The target was the UPF0235 protein E6J17_04835 from the Terrabacteria group, or possibly one domain of it. Its site combined a charged helical surface with neighbouring loops rich in small, nonpolar residues. No experimental measurements entered this work, and all structures and binding effects were computed.

The target sequence was: MTENEVRFAVRLTPRGGSDAVEGVVDGVLRARVAAPPVEGAANQALLRLLADELGVARRAVRLVAGAAGRQKLVVVEGMTPGEVLARWPGLRV

The starting design, a helical minibinder of 86 residues, was: MLTLAEKLRRAAEEIAARYRALVRPGLSEREKAALYNAFADELTDARDGFYEEADRSGAYDKEEIRIVFRRLRKEFYPAFYRLLNR

The site took in the target helix bearing Arg48, Leu49, Asp52 and Glu53, the following stretch from Gly55 to Arg59, and the loop from Ala34 to Val38. The binder faced it with its second and third helices. Each variant was made from, and compared with, the best design so far, called the reference.

The first variant combined E52D in the binder's second helix, Y77F in its third and R86Q at its C-terminus. Glu52 and Arg86 had no steady contacts, while Tyr77 grazed the target's Asp19 and Arg48. The variant was predicted to improve binding and became the reference. The binder's new Asp52 formed a salt bridge with target Arg59, Phe77 grazed only Asp19, and Gln86 stayed free. Binder Tyr81 also settled against the target's Ala35 and Pro36. The shorter acid may have met Arg59 more readily, although no substitution could be credited alone.

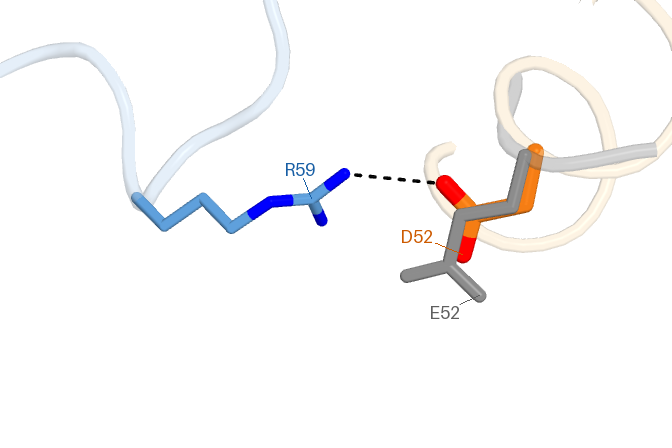
E52D near target Arg59, with the old side chain gray, the new one orange and target residues blue. The close-ups each come from a single predicted structure, whose polar contacts are dashed; the discussion ignores those that don't recur across predictions.

D41G, R47D and R70N replaced binder residues that formed salt bridges with the target's Arg48, Asp52 and Glu53, respectively; Arg47 also hydrogen-bonded to the backbone of target Val56. This variant scored far below the reference, and no reliable binding arrangement emerged. Removing complementary charges while placing an acid opposite target Asp52 was the likely cause.

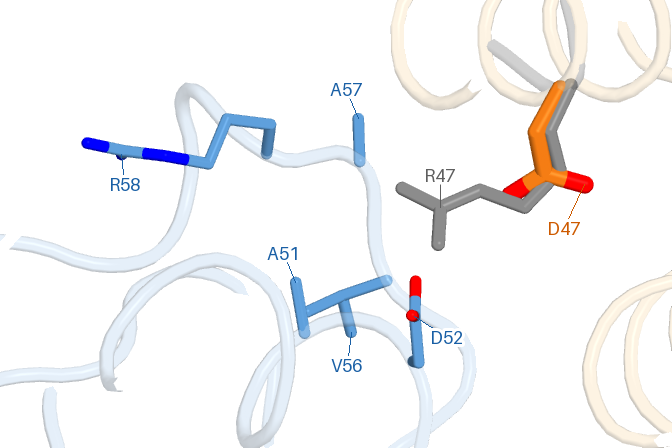
R47D overlaid on the reference pose, near target Asp52, Val56 and Arg58.

D52E, R66K and R73K kept every charge. Binder Asp52 had paired with target Arg59, Arg66 had rested on target Gly55 near the like-charged Arg87, and Arg73 had lain against target Leu49 while pairing with target Asp52. The set was predicted to destabilize the complex severely, and the binder could not be placed with confidence. Side-chain length and shape apparently mattered beyond charge at one or more of these positions.

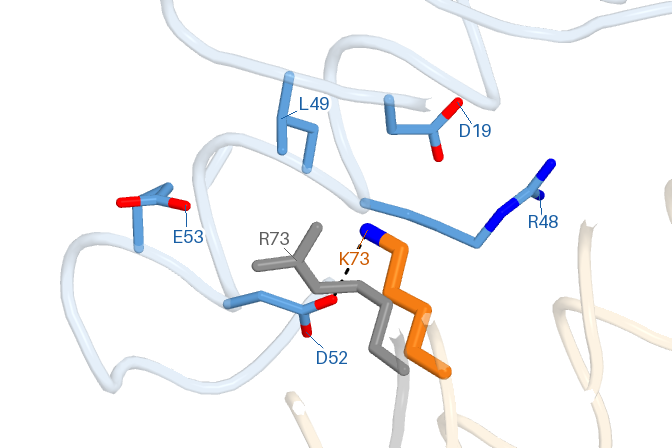
R73K near target Asp19, Leu49, Asp52 and Glu53.

Next came A40M, D48E and Y81F. Binder Ala40 touched target Arg48, Asp48 lay against target Ala57 and hydrogen-bonded to the Arg58 backbone, and Tyr81 covered the target loop from Ala34 to Pro36. Together they were expected to hurt greatly, and the docking became uncertain. Crowding by methionine, an overlong acid or the missing hydroxyl could each have contributed.

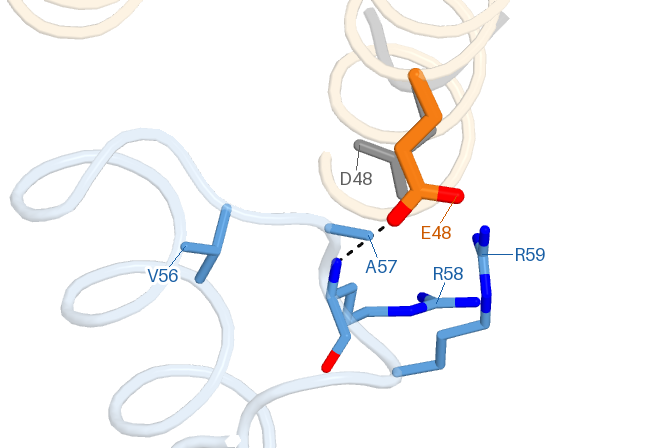
D48E beside target Val56 to Arg59.

Y81V alone altered the binder ring covering target Ala34, Ala35 and Pro36. It was predicted to impair binding sharply, leaving no dependable model of the complex. Valine was probably too short to reach the loop, and it lacked the flat face that lets an aromatic ring stack on proline.

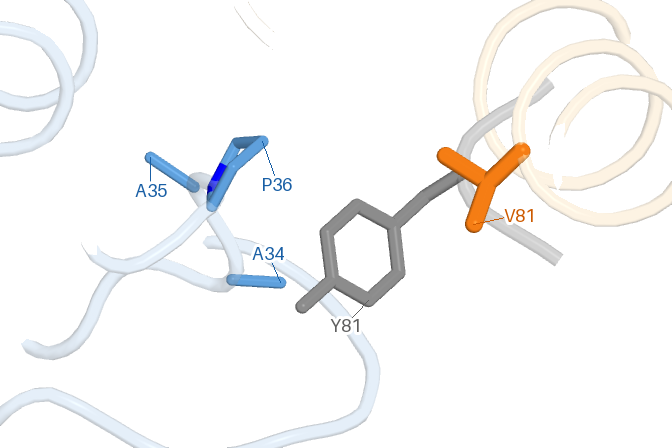
Y81V beside target Ala34, Ala35 and Pro36.

Another variant joined E29M, R70W and Y81L. In the binder, Glu29 skimmed target Pro37 and Val38, Arg70 paired with target Glu53, and Tyr81 lay on the Ala34 to Pro36 loop. It scored far below the reference. Met29 did pack against Pro37 and Val38, and binder Tyr36 reached Ala35, but Leu81 touched only Ala34 and Pro36, and Trp70 offered Glu53 just a hydrogen bond. The added nonpolar contact seemingly could not repay the lost ring and charge pair.

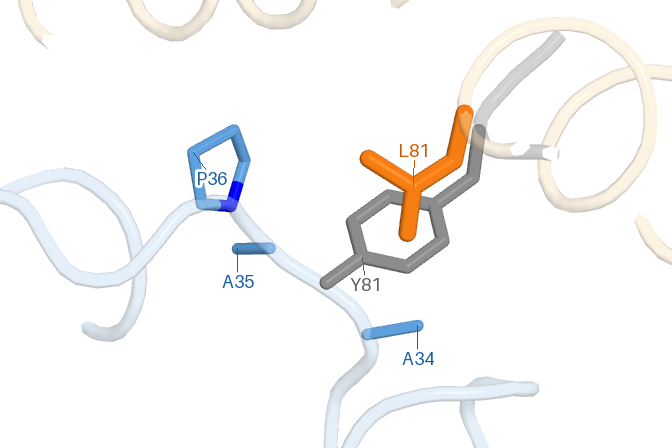
Y81L beside target Ala34, Ala35 and Pro36.

D48W, Y51T and R70H changed the binder's hydrogen bond partner for the target Arg58 backbone, its ring over target Gly55 and Val56, and its counter-charge to target Glu53. A large loss of binding was predicted, with no credible placement of the binder. Tryptophan may have crowded the target backbone, while threonine and histidine probably fell short of their partners.

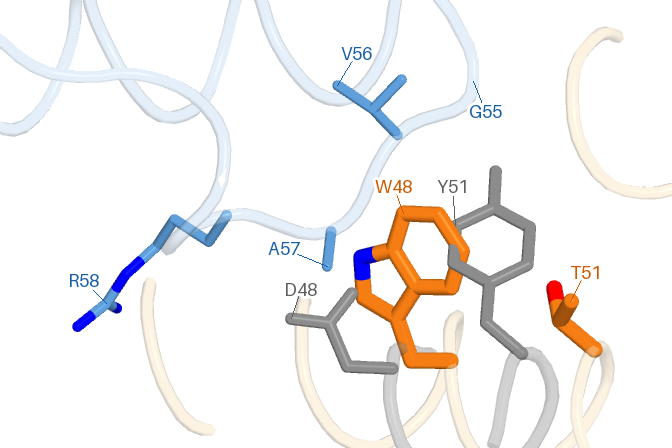
D48W and Y51T along target Gly55 to Arg58.

E29K, T44I and D48Y involved binder residues that had brushed target Pro37 and Val38, leaned on target Arg58 and bonded to its backbone, respectively. The combination was expected to hurt badly. The binder's position was unresolved, perhaps because bulkier side chains at 44 and 48 did not fit around Arg58.

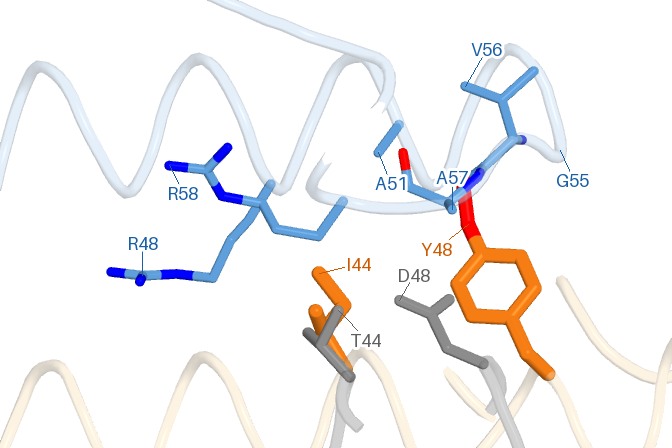
D48Y and T44I near target Arg48, Ala57 and Arg58.

With T44E, D52N and Y81W, the binder residues in question were those resting on target Arg58, pairing with Arg59 and covering Ala34 to Pro36. Strong destabilization was predicted, and no trustworthy arrangement was found. Asparagine could not form a salt bridge and tryptophan may have been too broad for the loop, but the effects were inseparable.

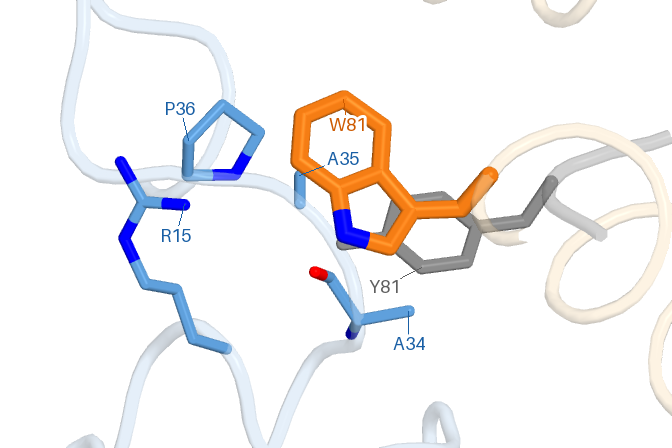
Y81W near target Arg15 and Ala34 to Pro36.

R73E reversed the charge of the binder arginine that lay on target Leu49 and paired with target Asp52. By itself it was predicted to impair binding severely, and the model no longer settled on a pose. The glutamate would probably have been repelled by the acidic patch of target Asp19, Asp52 and Glu53.

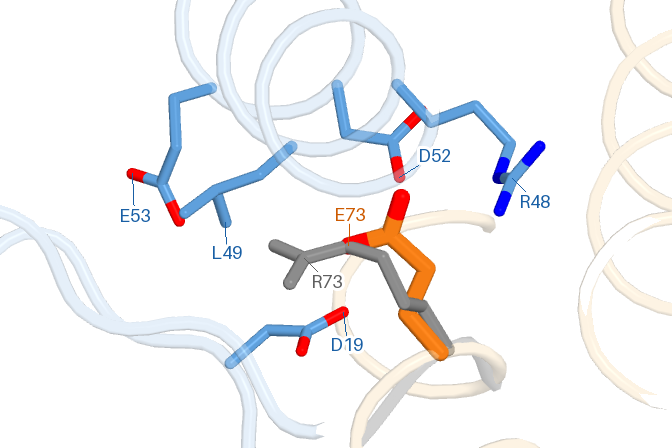
R73E overlaid on the reference pose, near target Asp19, Leu49, Asp52 and Glu53.

R30M, T44Q and F69Y were then combined. Binder Arg30 lightly touched target Val38, Thr44 met target Arg58, and Phe69 lay against target Asp52. The variant fell far below the reference in score. Met30 and Tyr69 kept the earlier contacts, while Gln44 packed against the target's Arg48 and Arg58 and hydrogen-bonded to its Arg48 backbone and Asp52. These richer contacts did not explain the loss.

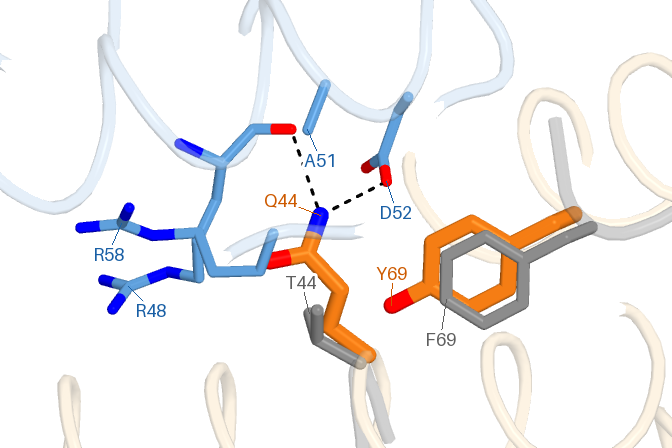
T44Q and F69Y near target Arg48, Ala51, Asp52 and Arg58.

N37A removed a second-helix amide that hydrogen-bonded to target Arg48. It was predicted to stabilize the complex and was carried into the reference. Binder Ala37 made only glancing contact with Arg48. Alanine favors helices more than asparagine does, which may have outweighed an exposed hydrogen bond, particularly as binder Asp41 already engaged that arginine.

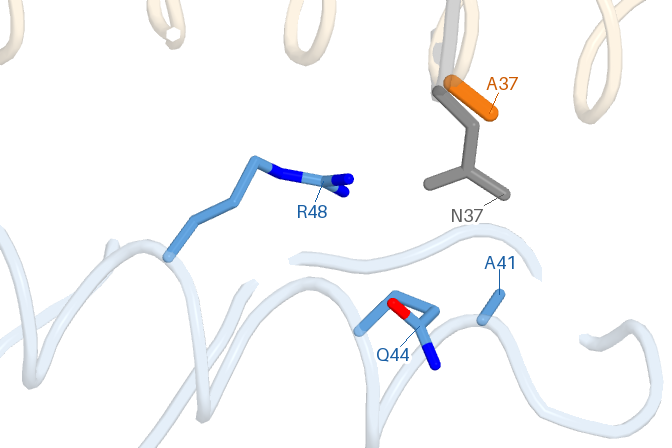
N37A near target Ala41, Gln44 and Arg48.

A11I enlarged a residue of the binder's first helix that had no steady contact with the target. The substitution was expected to help, and this variant became the reference. Ile11 also stayed clear of the target, but binder Tyr81 gained a hydrogen bond to the backbone of target Ala35. Any benefit was presumably indirect, perhaps through packing among the binder's helices.

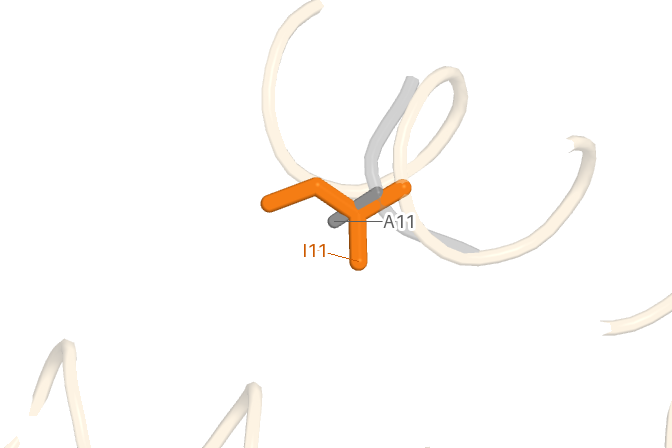
A11I, with no target residue near enough to be drawn.

L27M, T44V and R70K altered a binder loop residue without steady contacts, the threonine on target Arg58 and the arginine that both packed and paired with target Glu53. This variant scored below the reference. Met27 remained free, Val44 touched target Arg48 and Arg58, and Lys70 kept the salt bridge without the packing. Elsewhere, binder Glu29 met target Pro37 and Arg73 paired with target Asp52. The slimmer lysine or the loss of threonine's hydroxyl may have cost more than these gains supplied.

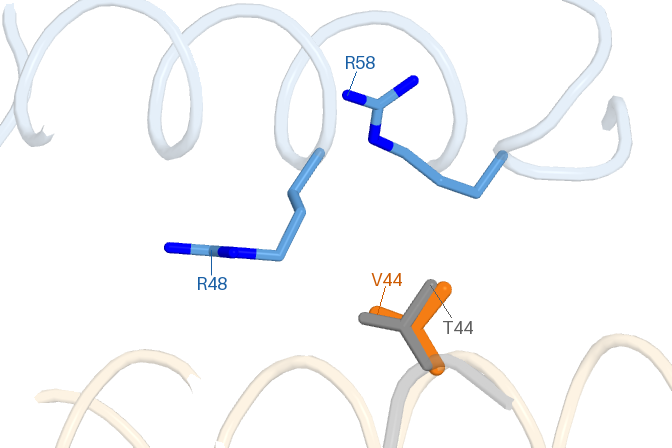
T44V near target Arg48 and Arg58.

L43M changed a second-helix residue that made no lasting contact with the target. It was predicted to impair binding. Met43 made none either, so the contacts gave no explanation, though leucine may have supported the binder's fold better.

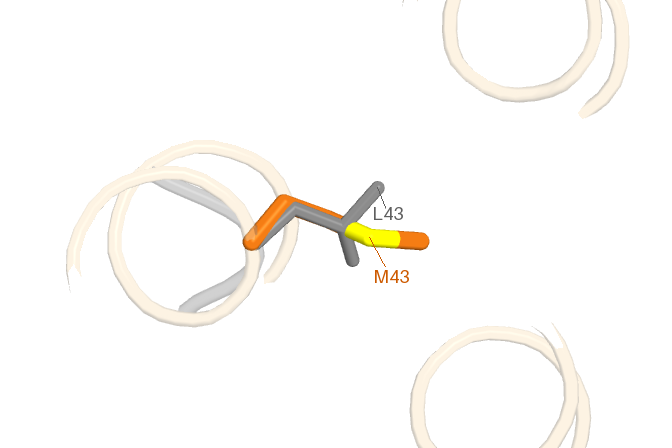
L43M, with no target residue within drawing range.

Y36F removed the hydroxyl from a binder ring that rested on target Pro36. The change was expected to hurt considerably. Phe36 left the proline and only grazed target Arg48. Binder Arg73 lost target Leu49 while pairing with the target's Asp52 and Glu53, and binder Glu29 met Pro37. The hydroxyl may have held the ring in place, with the new salt bridges reflecting a less favorable fit.

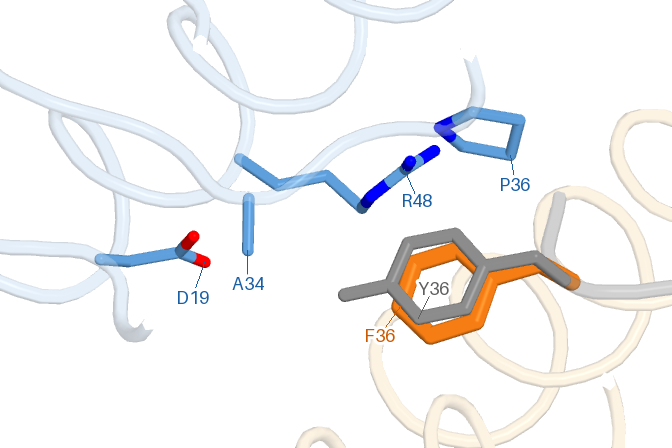
Y36F near target Asp19, Ala34, Pro36 and Arg48.

E29D shortened a binder acid that skimmed target Pro37 and Val38. Predicted binding was essentially unchanged, and the reference was retained. Asp29 made the same faint contacts, suggesting that length mattered little at this edge.

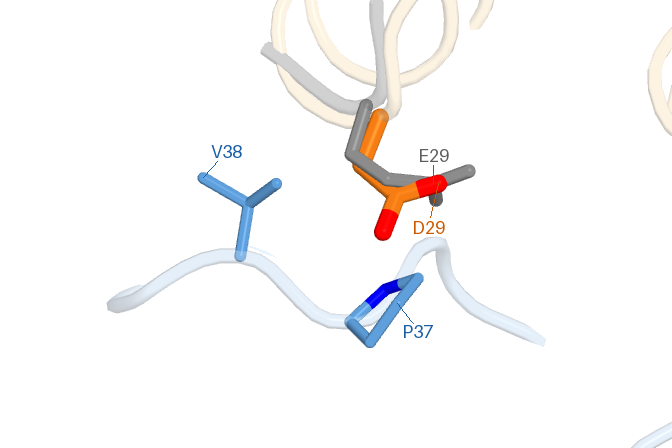
E29D beside target Pro37 and Val38.

D48N exchanged acid for amide in the binder residue that lay on target Ala57 and bonded to the Arg58 backbone. It was predicted to destabilize the complex greatly, and no convincing docking remained. Since the two side chains are nearly the same size, the charge was probably essential, both for accepting a strong backbone hydrogen bond and for complementing target Arg58 and Arg59. The earlier glutamate variant hinted that length mattered too, although it carried other substitutions.

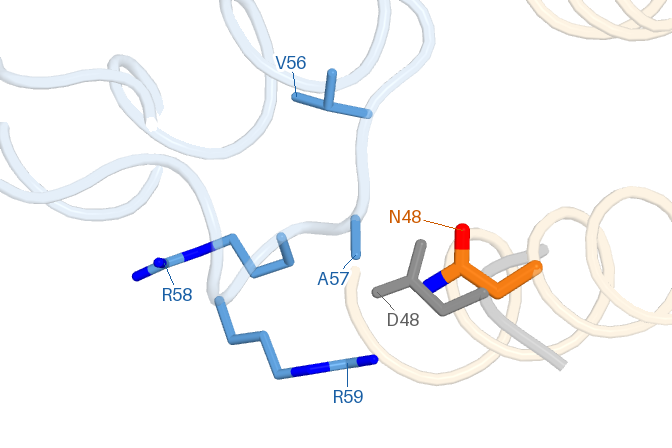
D48N beside target Val56 to Arg59.

D52R reversed the charge of the binder's partner for target Arg59. It scored far below the reference. Arg52 found no stable contact, although binder Arg73 gained a salt bridge to target Asp52. An attraction had probably become a repulsion, consistent with a preference for aspartate here.

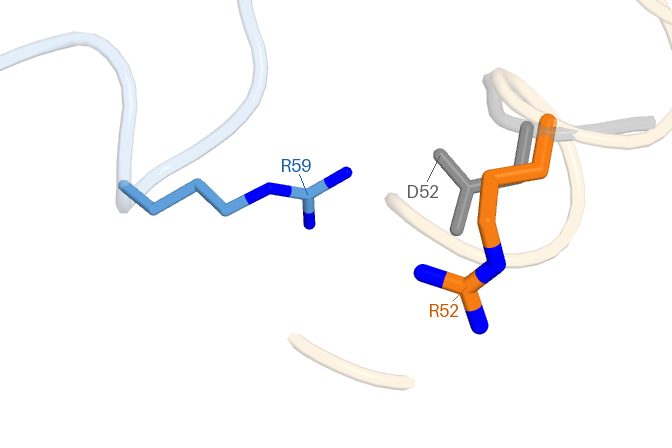
D52R near target Arg59.

The best design was therefore the reference established by A11I, carrying A11I, N37A, E52D, Y77F and R86Q. It scored far above the starting design, and its interface was predicted with confidence.

Its sequence was: MLTLAEKLRRIAEEIAARYRALVRPGLSEREKAALYAAFADELTDARDGFYDEADRSGAYDKEEIRIVFRRLRKEFFPAFYRLLNQ

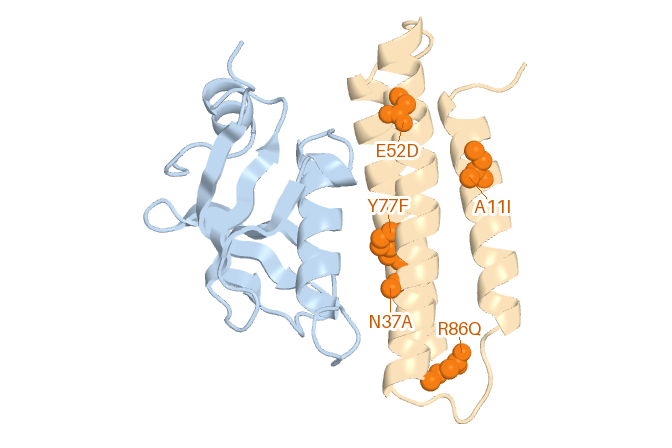
The whole final complex, with the target pale blue, the binder pale orange and side chains that differ from the start as orange spheres.

Overall, the predictions favored a binder that matched the target's charges patch by patch. Short acids at binder positions 48 and 52 suited the Arg58 backbone and Arg59, and a positive side chain at 73 suited the acidic surface around target Asp19 and Asp52. The best model also paired binder Asp41, Arg47, Glu63 and Arg70 with target Arg48, Asp52, Arg87 and Glu53, respectively, although none of these was tested singly.

The target's nonpolar loops were best served by tyrosines: binder Tyr36 and Tyr81 around Pro36 and, on less direct evidence, Tyr51 over Gly55 to Ala57. The predictions also favored alanine at binder position 37, isoleucine at 11 and leucine at 43, and no variant replacing Thr44 improved on the reference. They argued against neutralizing binder Asp48, reversing the charge at 52 or 73, shrinking Tyr81 or removing the hydroxyl of Tyr36, even where new contacts appeared in exchange.